# Substitutions in a nanobody against an anti-sigma factor antagonist

The starting design is a 123-residue nanobody (VHH), modelled against a largely helical surface of an anti-sigma factor antagonist.

Target sequence: MTIESKKDKDKLTLTVTGRIDSSTAPRFEKTLQESYDGITQLVFDFQKLEYISSAGLRVLLSAQKKMNQQGSMKIVNVGEAIMEIFVLTGFTSILNIG

Starting design: QWQLVESGGGLVQAGGSLRLSCTASGFTFSDYDMGWYRQTAGNEREWVAFINIKRRIYYADSVKGRFTISRDNAKNTVYLQMNSLKPEDTAVYYCAAQKLLYDDYSFDPRRYWGQGTPVTVSS

The two are predicted to dock like this:
Amino acid sequence: MTIESKKDKDKLTLTVTGRIDSSTAPRFEKTLQESYDGITQLVFDFQKLEYISSAGLRVLLSAQKKMNQQGSMKIVNVGEAIMEIFVLTGFTSILNIG
Amino acid sequence: QWQLVESGGGLVQAGGSLRLSCTASGFTFSDYDMGWYRQTAGNEREWVAFINIKRRIYYADSVKGRFTISRDNAKNTVYLQMNSLKPEDTAVYYCAAQKLLYDDYSFDPRRYWGQGTPVTVSS
């Protein structure tokens, strides 16, 4: 799993490549925790995301809760495999996708 | 006792259209995400279309551009307009109601199913 960040003033875009699973979710969460300061617009670009586990979904839930307090969060470029995970888990009711 | 009742299935020629309806009772319909799924014999049930409580809409790639989901909260009804039907759309179509339940430790996507309405698309 790799994470590329692009910051423009108060907007942070994170492009995640590979898999967010139980082995990589802690590093995903750490990157987020280090990035919130000064950010009011958080964007995840999931174009290159291949898989997300329940551990990764808990990190996204936590990120949404944080960003509800300081701005907004959006997920873009979601492929069909990841979209199916979001639909089946009910996360479309929590996340701003698309 | 809550219920989901599908209707509108049937036999149609390829290229034709059908409109499925699913009427809910026994729960607060506006609190639930609604979806359509389909299943062929010997296969797992697959997602087709989904509309959440904020009216955001999602489609499986196989039906995008041909199917339209909508909901009418006043009538407790979700619809699936199916256009340009193909033989591979032949399946039993199921309505589902879903609500994500979660706490600090876990999340549980509670999903409730209708009995299904069969759709056959002949060539």

All structures and binding outcomes here are computed, and none is measured. Numbering runs sequentially along each chain and follows no antibody scheme.

The binder's CDR3 lays Leu100, Tyr102 and Phe107 across a hydrophobic patch that includes target Leu57, Leu61, Phe91 and Ile94. In the same loop, Gln98 and Arg111 hydrogen-bond to the target backbone, and Pro109 rests on target Thr89. CDR2 brings Phe50 and Tyr58 against the surface around target Thr92, with hydrogen bonds from binder Asn52 and Arg56. From the framework, Trp47 covers target Met83 and Val87, while Asp61 sits near the like charge of target Glu80.

## Pro109Leu

The Pro109Leu variant is predicted to leave the nanobody better able to bind the target. Both proline and leucine at this CDR3 position lie against target Thr89, so no new partner explains the gain. Leucine may fit that surface better, or losing the proline ring may let the backbone settle more comfortably. This design becomes the parent sequence, on which further substitutions are made.

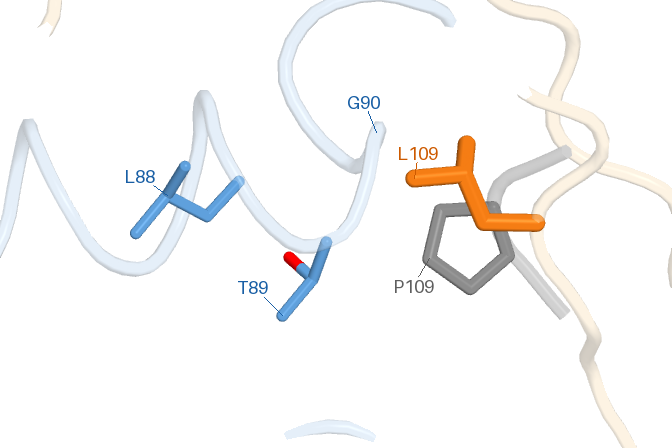
Pro109Leu beside target Leu88, Thr89 and Gly90, with the old side chain in gray, the new one in orange and target residues in blue. Throughout, dashed lines are the polar contacts of just the one model drawn; the description keeps to bonds found in a majority of the models.

## Tyr105Phe

Under Tyr105Phe, the computed affinity stays about where it was. The CDR3 tyrosine has a backbone hydrogen bond with target Arg58, whereas phenylalanine only grazes that residue. Binder Tyr37 also loses contact with target Leu88. Neither these contacts nor the tyrosine hydroxyl appear to count for much, and the parent sequence is unchanged.

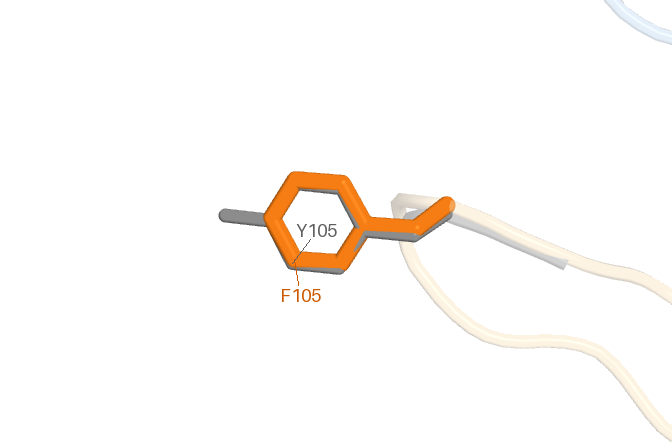
Tyr105Phe, with no target residue near enough to be drawn.

## Asp104Glu

Given Asp104Glu, predicted binding stays level. Either acid at this CDR3 position forms a salt bridge with target Lys65, whose flexible side chain presumably accommodates the extra methylene of glutamate. The parent sequence keeps Asp104.

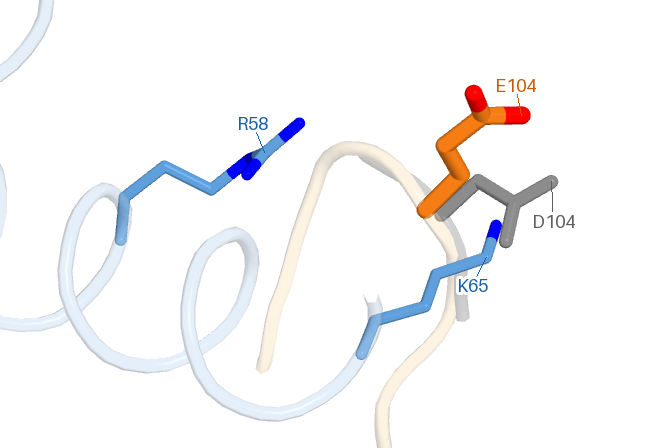
Asp104Glu with target Arg58 and Lys65.

## Gln98Ile

Against the target, the Gln98Ile form is predicted to perform far better than the parent sequence. This CDR3 position gives up a hydrogen bond to the backbone of target Val87 and instead makes nonpolar contact with target Leu88. Elsewhere, binder Asp33 gains a hydrogen bond to target Ser93, and binder Trp47 now touches and hydrogen-bonds to target Glu80.

A branched hydrocarbon probably suits a leucine neighbour better than an amide, which is costly to strip of water. Gln98Ile joins Pro109Leu in the parent sequence.

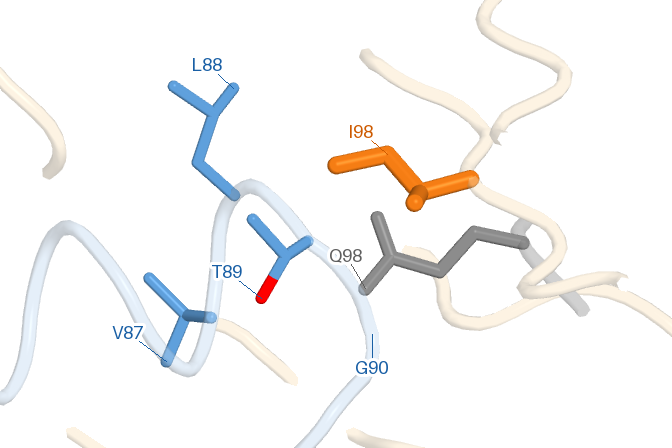
Gln98Ile alongside target Val87, Leu88, Thr89 and Gly90.

## Asn52Gln

The short version for Asn52Gln: much worse binding is expected. In CDR2, Asn52 hydrogen-bonds to both the backbone and the side chain of target Thr92. With glutamine, the nanobody cannot be placed reliably on the target, so its new contacts are unknown. Since the amide is retained, the likely problem is reach: one more methylene could carry it past its partners. Asn52 stays.

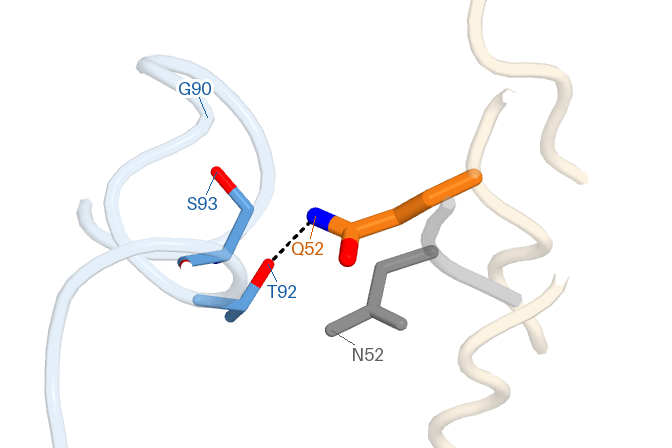
Asn52Gln near target Gly90, Thr92 and Ser93.

## Leu109Thr

The Leu109Thr variant is modelled as better able to bind than the parent sequence. Threonine preserves this CDR3 position's contact with target Thr89 and adds a hydrogen bond to that residue's backbone. Meanwhile, binder Trp47 loses its contacts with target Glu80, and binder Tyr58 comes away from target Val87.

A small side chain that offers both packing and a hydroxyl seems to suit this spot well enough to outweigh those losses. The parent sequence now carries Ile98 and Thr109.

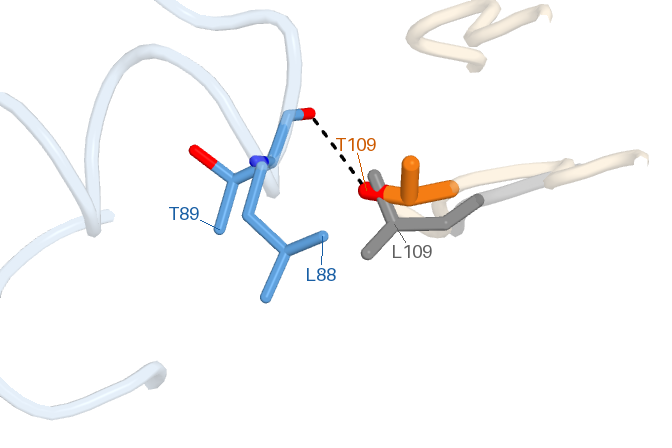
Leu109Thr next to target Leu88 and Thr89.

## Leu100Val

Under Leu100Val, predicted affinity hardly moves. Leu100 in CDR3 lies against target Gly90, Phe91 and Ile94, and the shorter valine reaches all but Phe91. Binder Arg56 also gains a hydrogen bond to the backbone of target Ile97. A smaller aliphatic group appears sufficient here, but the substitution is not carried forward.

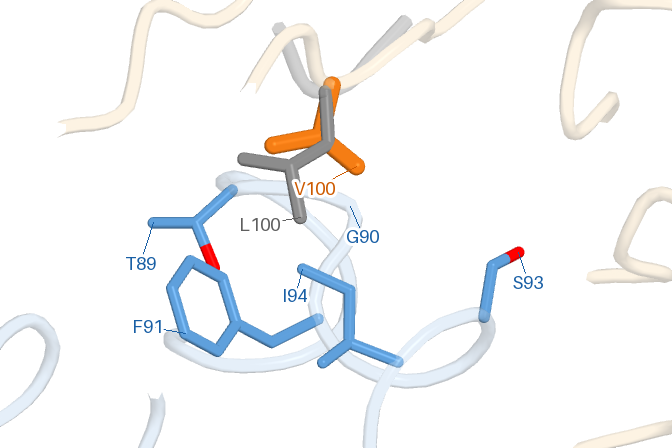
Leu100Val among target Thr89, Gly90, Phe91, Ser93 and Ile94.

## Asp33Ile

Computed binding drops sharply with Asp33Ile. In the parent sequence, this CDR1 aspartate only brushes target Gly90, Thr92 and Ser93, and the variant yields no trustworthy bound arrangement. Such light contacts do not explain so large a loss. Isoleucine may crowd a polar part of the interface or disturb the binder's own loops. Asp33 is retained.

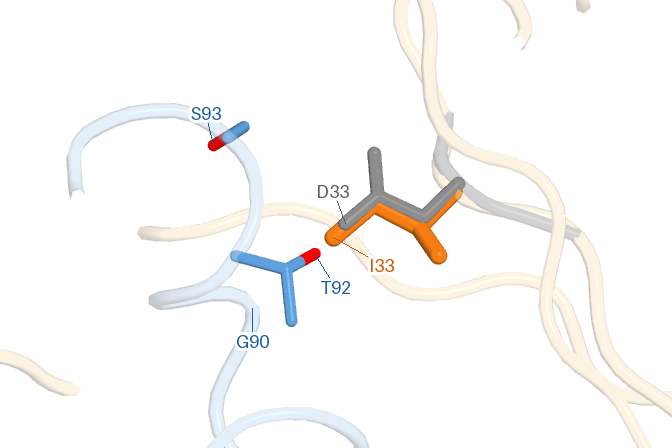
Asp33Ile laid onto the earlier design's pose, near target Gly90, Thr92 and Ser93.

## Asp104Tyr

The Asp104Tyr form is expected to perform on a par with the parent sequence. The CDR3 salt bridge to target Lys65 gives way to a backbone hydrogen bond, and binder Asp103 gains a backbone hydrogen bond to the same lysine. Either these compensate or the charge pair contributes little. The parent sequence stands.

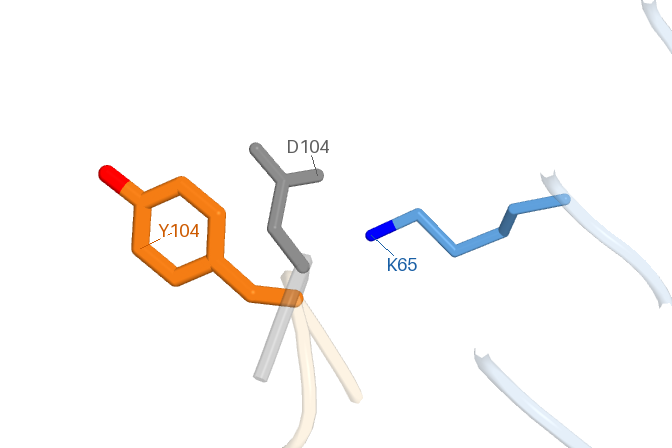
Asp104Tyr beside target Lys65.

## Arg56Ser

For Arg56Ser, the prediction in brief is no real change in binding. In the parent sequence, this CDR2 arginine only skims target Leu95 and Asn96, and serine makes no lasting contact. A long, charged side chain at the rim is probably mostly in water, making it cheap to remove. The substitution is not adopted.

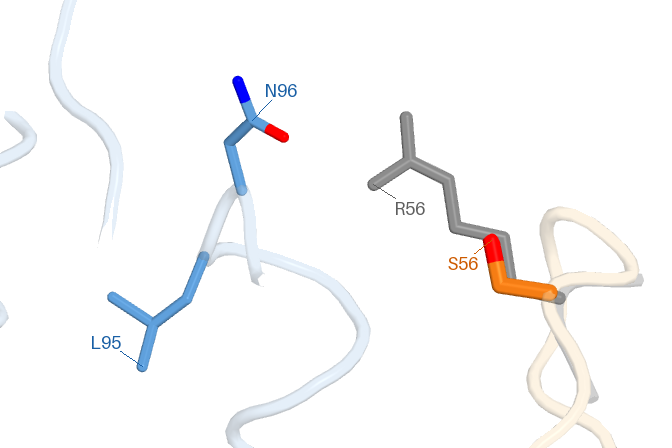
Arg56Ser with target Leu95 and Asn96.

## Ile53Tyr

The Ile53Tyr variant is predicted to leave the nanobody about as able to bind as before. Both side chains rest against target Ser93 from CDR2. The aromatic ring finds no additional partner, which suggests room for bulk but little to gain from it. Ile53 remains.

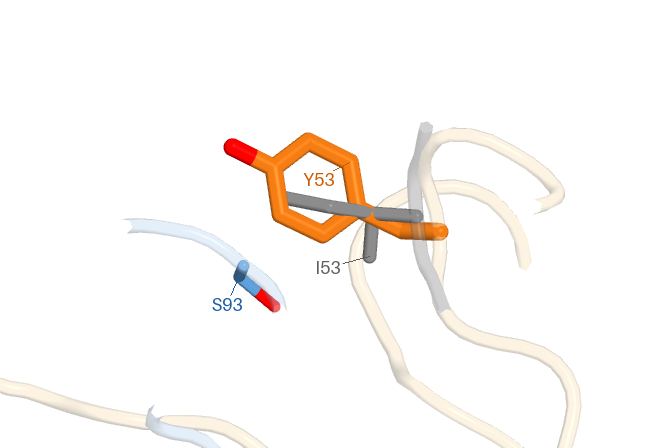
Ile53Tyr next to target Ser93.

## Leu100Phe

Under Leu100Phe, modelled affinity moves steeply downward. Phenylalanine keeps the CDR3 leucine's contacts with target Gly90, Phe91 and Ile94 and also reaches target Leu61. However, binder Tyr102 trades target Ile94 for Lys65, and binder Asp104 loses its salt bridge to that lysine.

Because valine is tolerated here, the ring is probably too bulky and displaces its neighbours in the loop. The salt bridge alone is an unlikely cause, as Asp104Tyr removes it with no evident predicted cost. The parent sequence keeps Leu100.

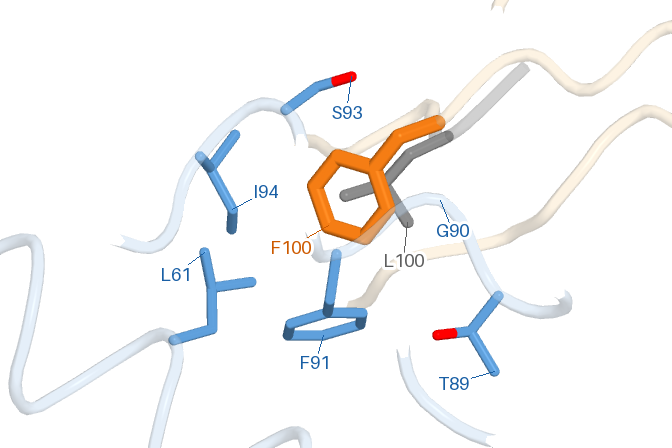
Leu100Phe among target Leu61, Thr89, Gly90, Phe91, Ser93 and Ile94.

## Asp104Glu with Ile98 and Thr109 in place

Given Asp104Glu in the current parent sequence, predicted binding again holds level. This time glutamate makes only glancing contact with target Lys65, where aspartate forms a salt bridge. This supports the inference that the charge pair is dispensable. Glutamate is not carried forward.

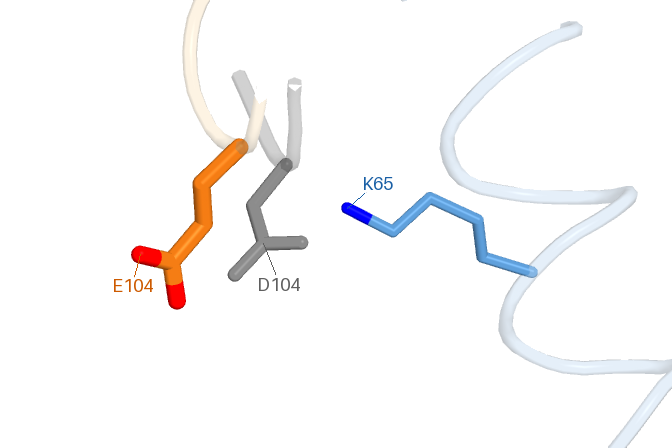
Asp104Glu near target Lys65.

## Ser106Gly

The Ser106Gly form is computed to bind about as well as the parent sequence. Serine and glycine both sit at the edge of contact with target Arg58 and Leu61. Neither the missing hydroxyl nor the extra freedom in the CDR3 backbone seems to matter much, and Ser106 stays.

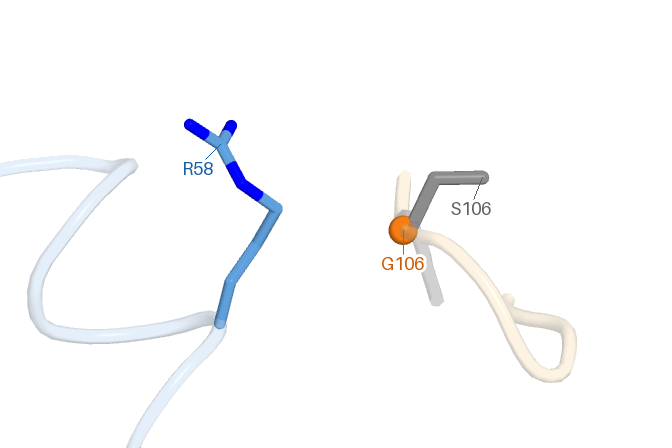
Ser106Gly beside target Arg58.

## Ser106Glu

The short version for Ser106Glu: likely no change in predicted binding. Glutamate turns this CDR3 position's faint contact with target Arg58 into a salt bridge. The attraction may be offset by the cost of desolvating and ordering two flexible, charged side chains. The parent sequence is unchanged.

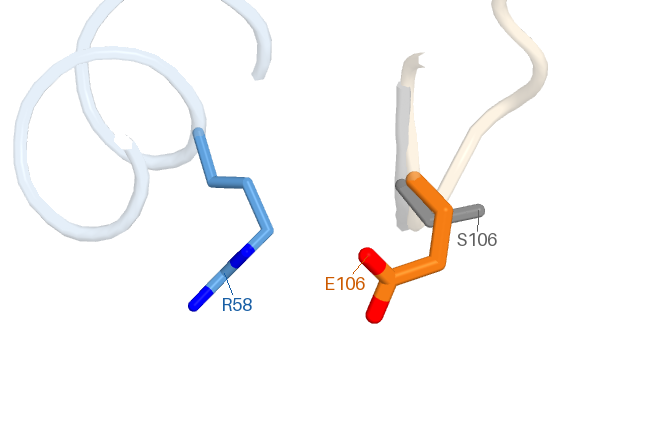
Ser106Glu with target Arg58.

## Arg56Tyr

The Arg56Tyr variant is expected to leave binding much as it is. Tyrosine loses the arginine's marginal contact with target Leu95 and Asn96 and finds no stable partner of its own. Together with the serine design, this suggests that the target is largely indifferent to this CDR2 side chain. Arg56 is kept.

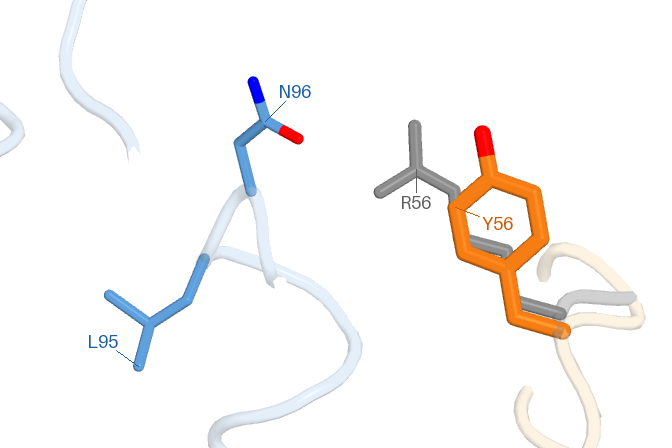
Arg56Tyr near target Leu95 and Asn96.

## Asp104Asn

Under Asp104Asn, computed affinity does not move appreciably. The neutral amide hydrogen-bonds to target Lys65 in place of the salt bridge. With glutamate, tyrosine and asparagine all tolerated, this CDR3 position appears to need neither a negative charge nor a particular size. The parent sequence retains aspartate.

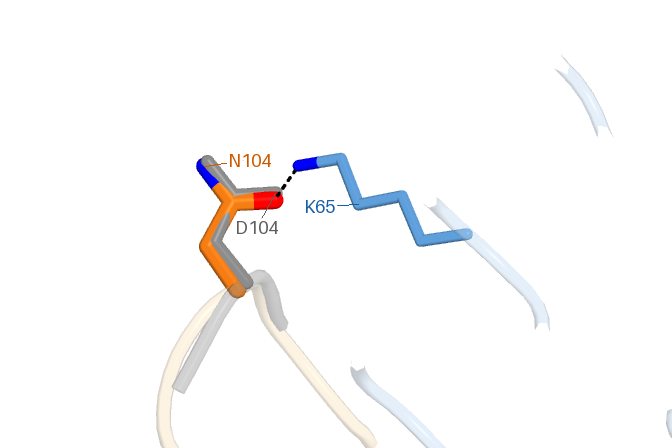
Asp104Asn next to target Lys65.

## Arg111Tyr

Predicted binding drops with Arg111Tyr. Both CDR3 side chains lie against target Leu88 and hydrogen-bond to its backbone, so the contacts do not account for the loss. Arginine's flexibility may allow better geometry than a rigid ring, or its charge may help support the binder's loop. Arg111 stays.

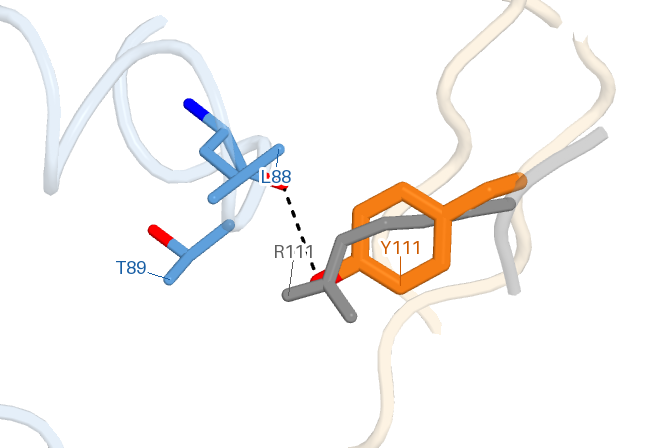
Arg111Tyr alongside target Leu88 and Thr89.

## Gln98Ile + Pro109Thr

The best design of the series differs from the start by Gln98Ile + Pro109Thr, with threonine reached by way of leucine. It is predicted to bind far better than the starting design, and its interface is modelled with confidence.

Final sequence: QWQLVESGGGLVQAGGSLRLSCTASGFTFSDYDMGWYRQTAGNEREWVAFINIKRRIYYADSVKGRFTISRDNAKNTVYLQMNSLKPEDTAVYYCAAIKLLYDDYSFDTRRYWGQGTPVTVSS

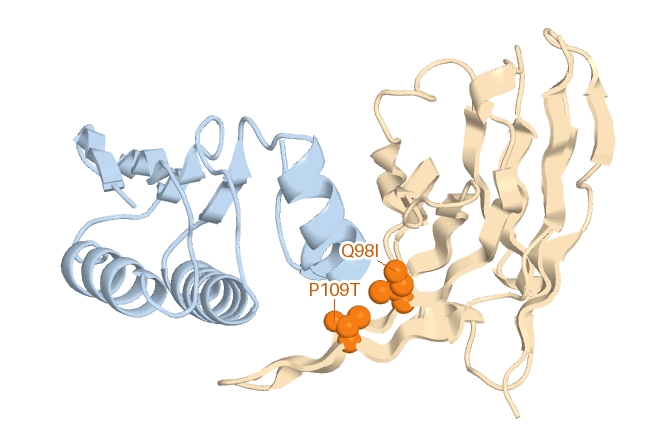
The whole final complex, with the target in pale blue, the binder in pale orange and the substituted side chains, Ile98 and Thr109, as orange spheres.

## What this target wants from a binder

The predictions favor a close fit along the target stretch from Val87 to Ile94, which offers both nonpolar side chains and accessible backbone. In CDR3, that means a hydrophobic residue such as isoleucine at 98 against target Leu88, and threonine at 109 to touch target Thr89 and hydrogen-bond to its backbone. Binder position 100 suits a modest aliphatic group, leucine or valine, and position 111 does better with arginine than tyrosine. Near target Thr92 and Ser93, the predictions favor keeping the binder's short polar Asn52 and Asp33.

The binder's aromatic Trp47, Phe50, Tyr58, Tyr102 and Phe107 supply much of the surrounding packing, though no design tests them. Binder positions 53, 56, 104, 105 and 106 tolerate the substitutions tried, and adding a salt bridge to target Arg58 or removing the one to target Lys65 leaves predicted binding level. The changes to avoid most are an aromatic ring at binder position 100, a longer amide at 52 and a branched hydrophobic side chain at 33.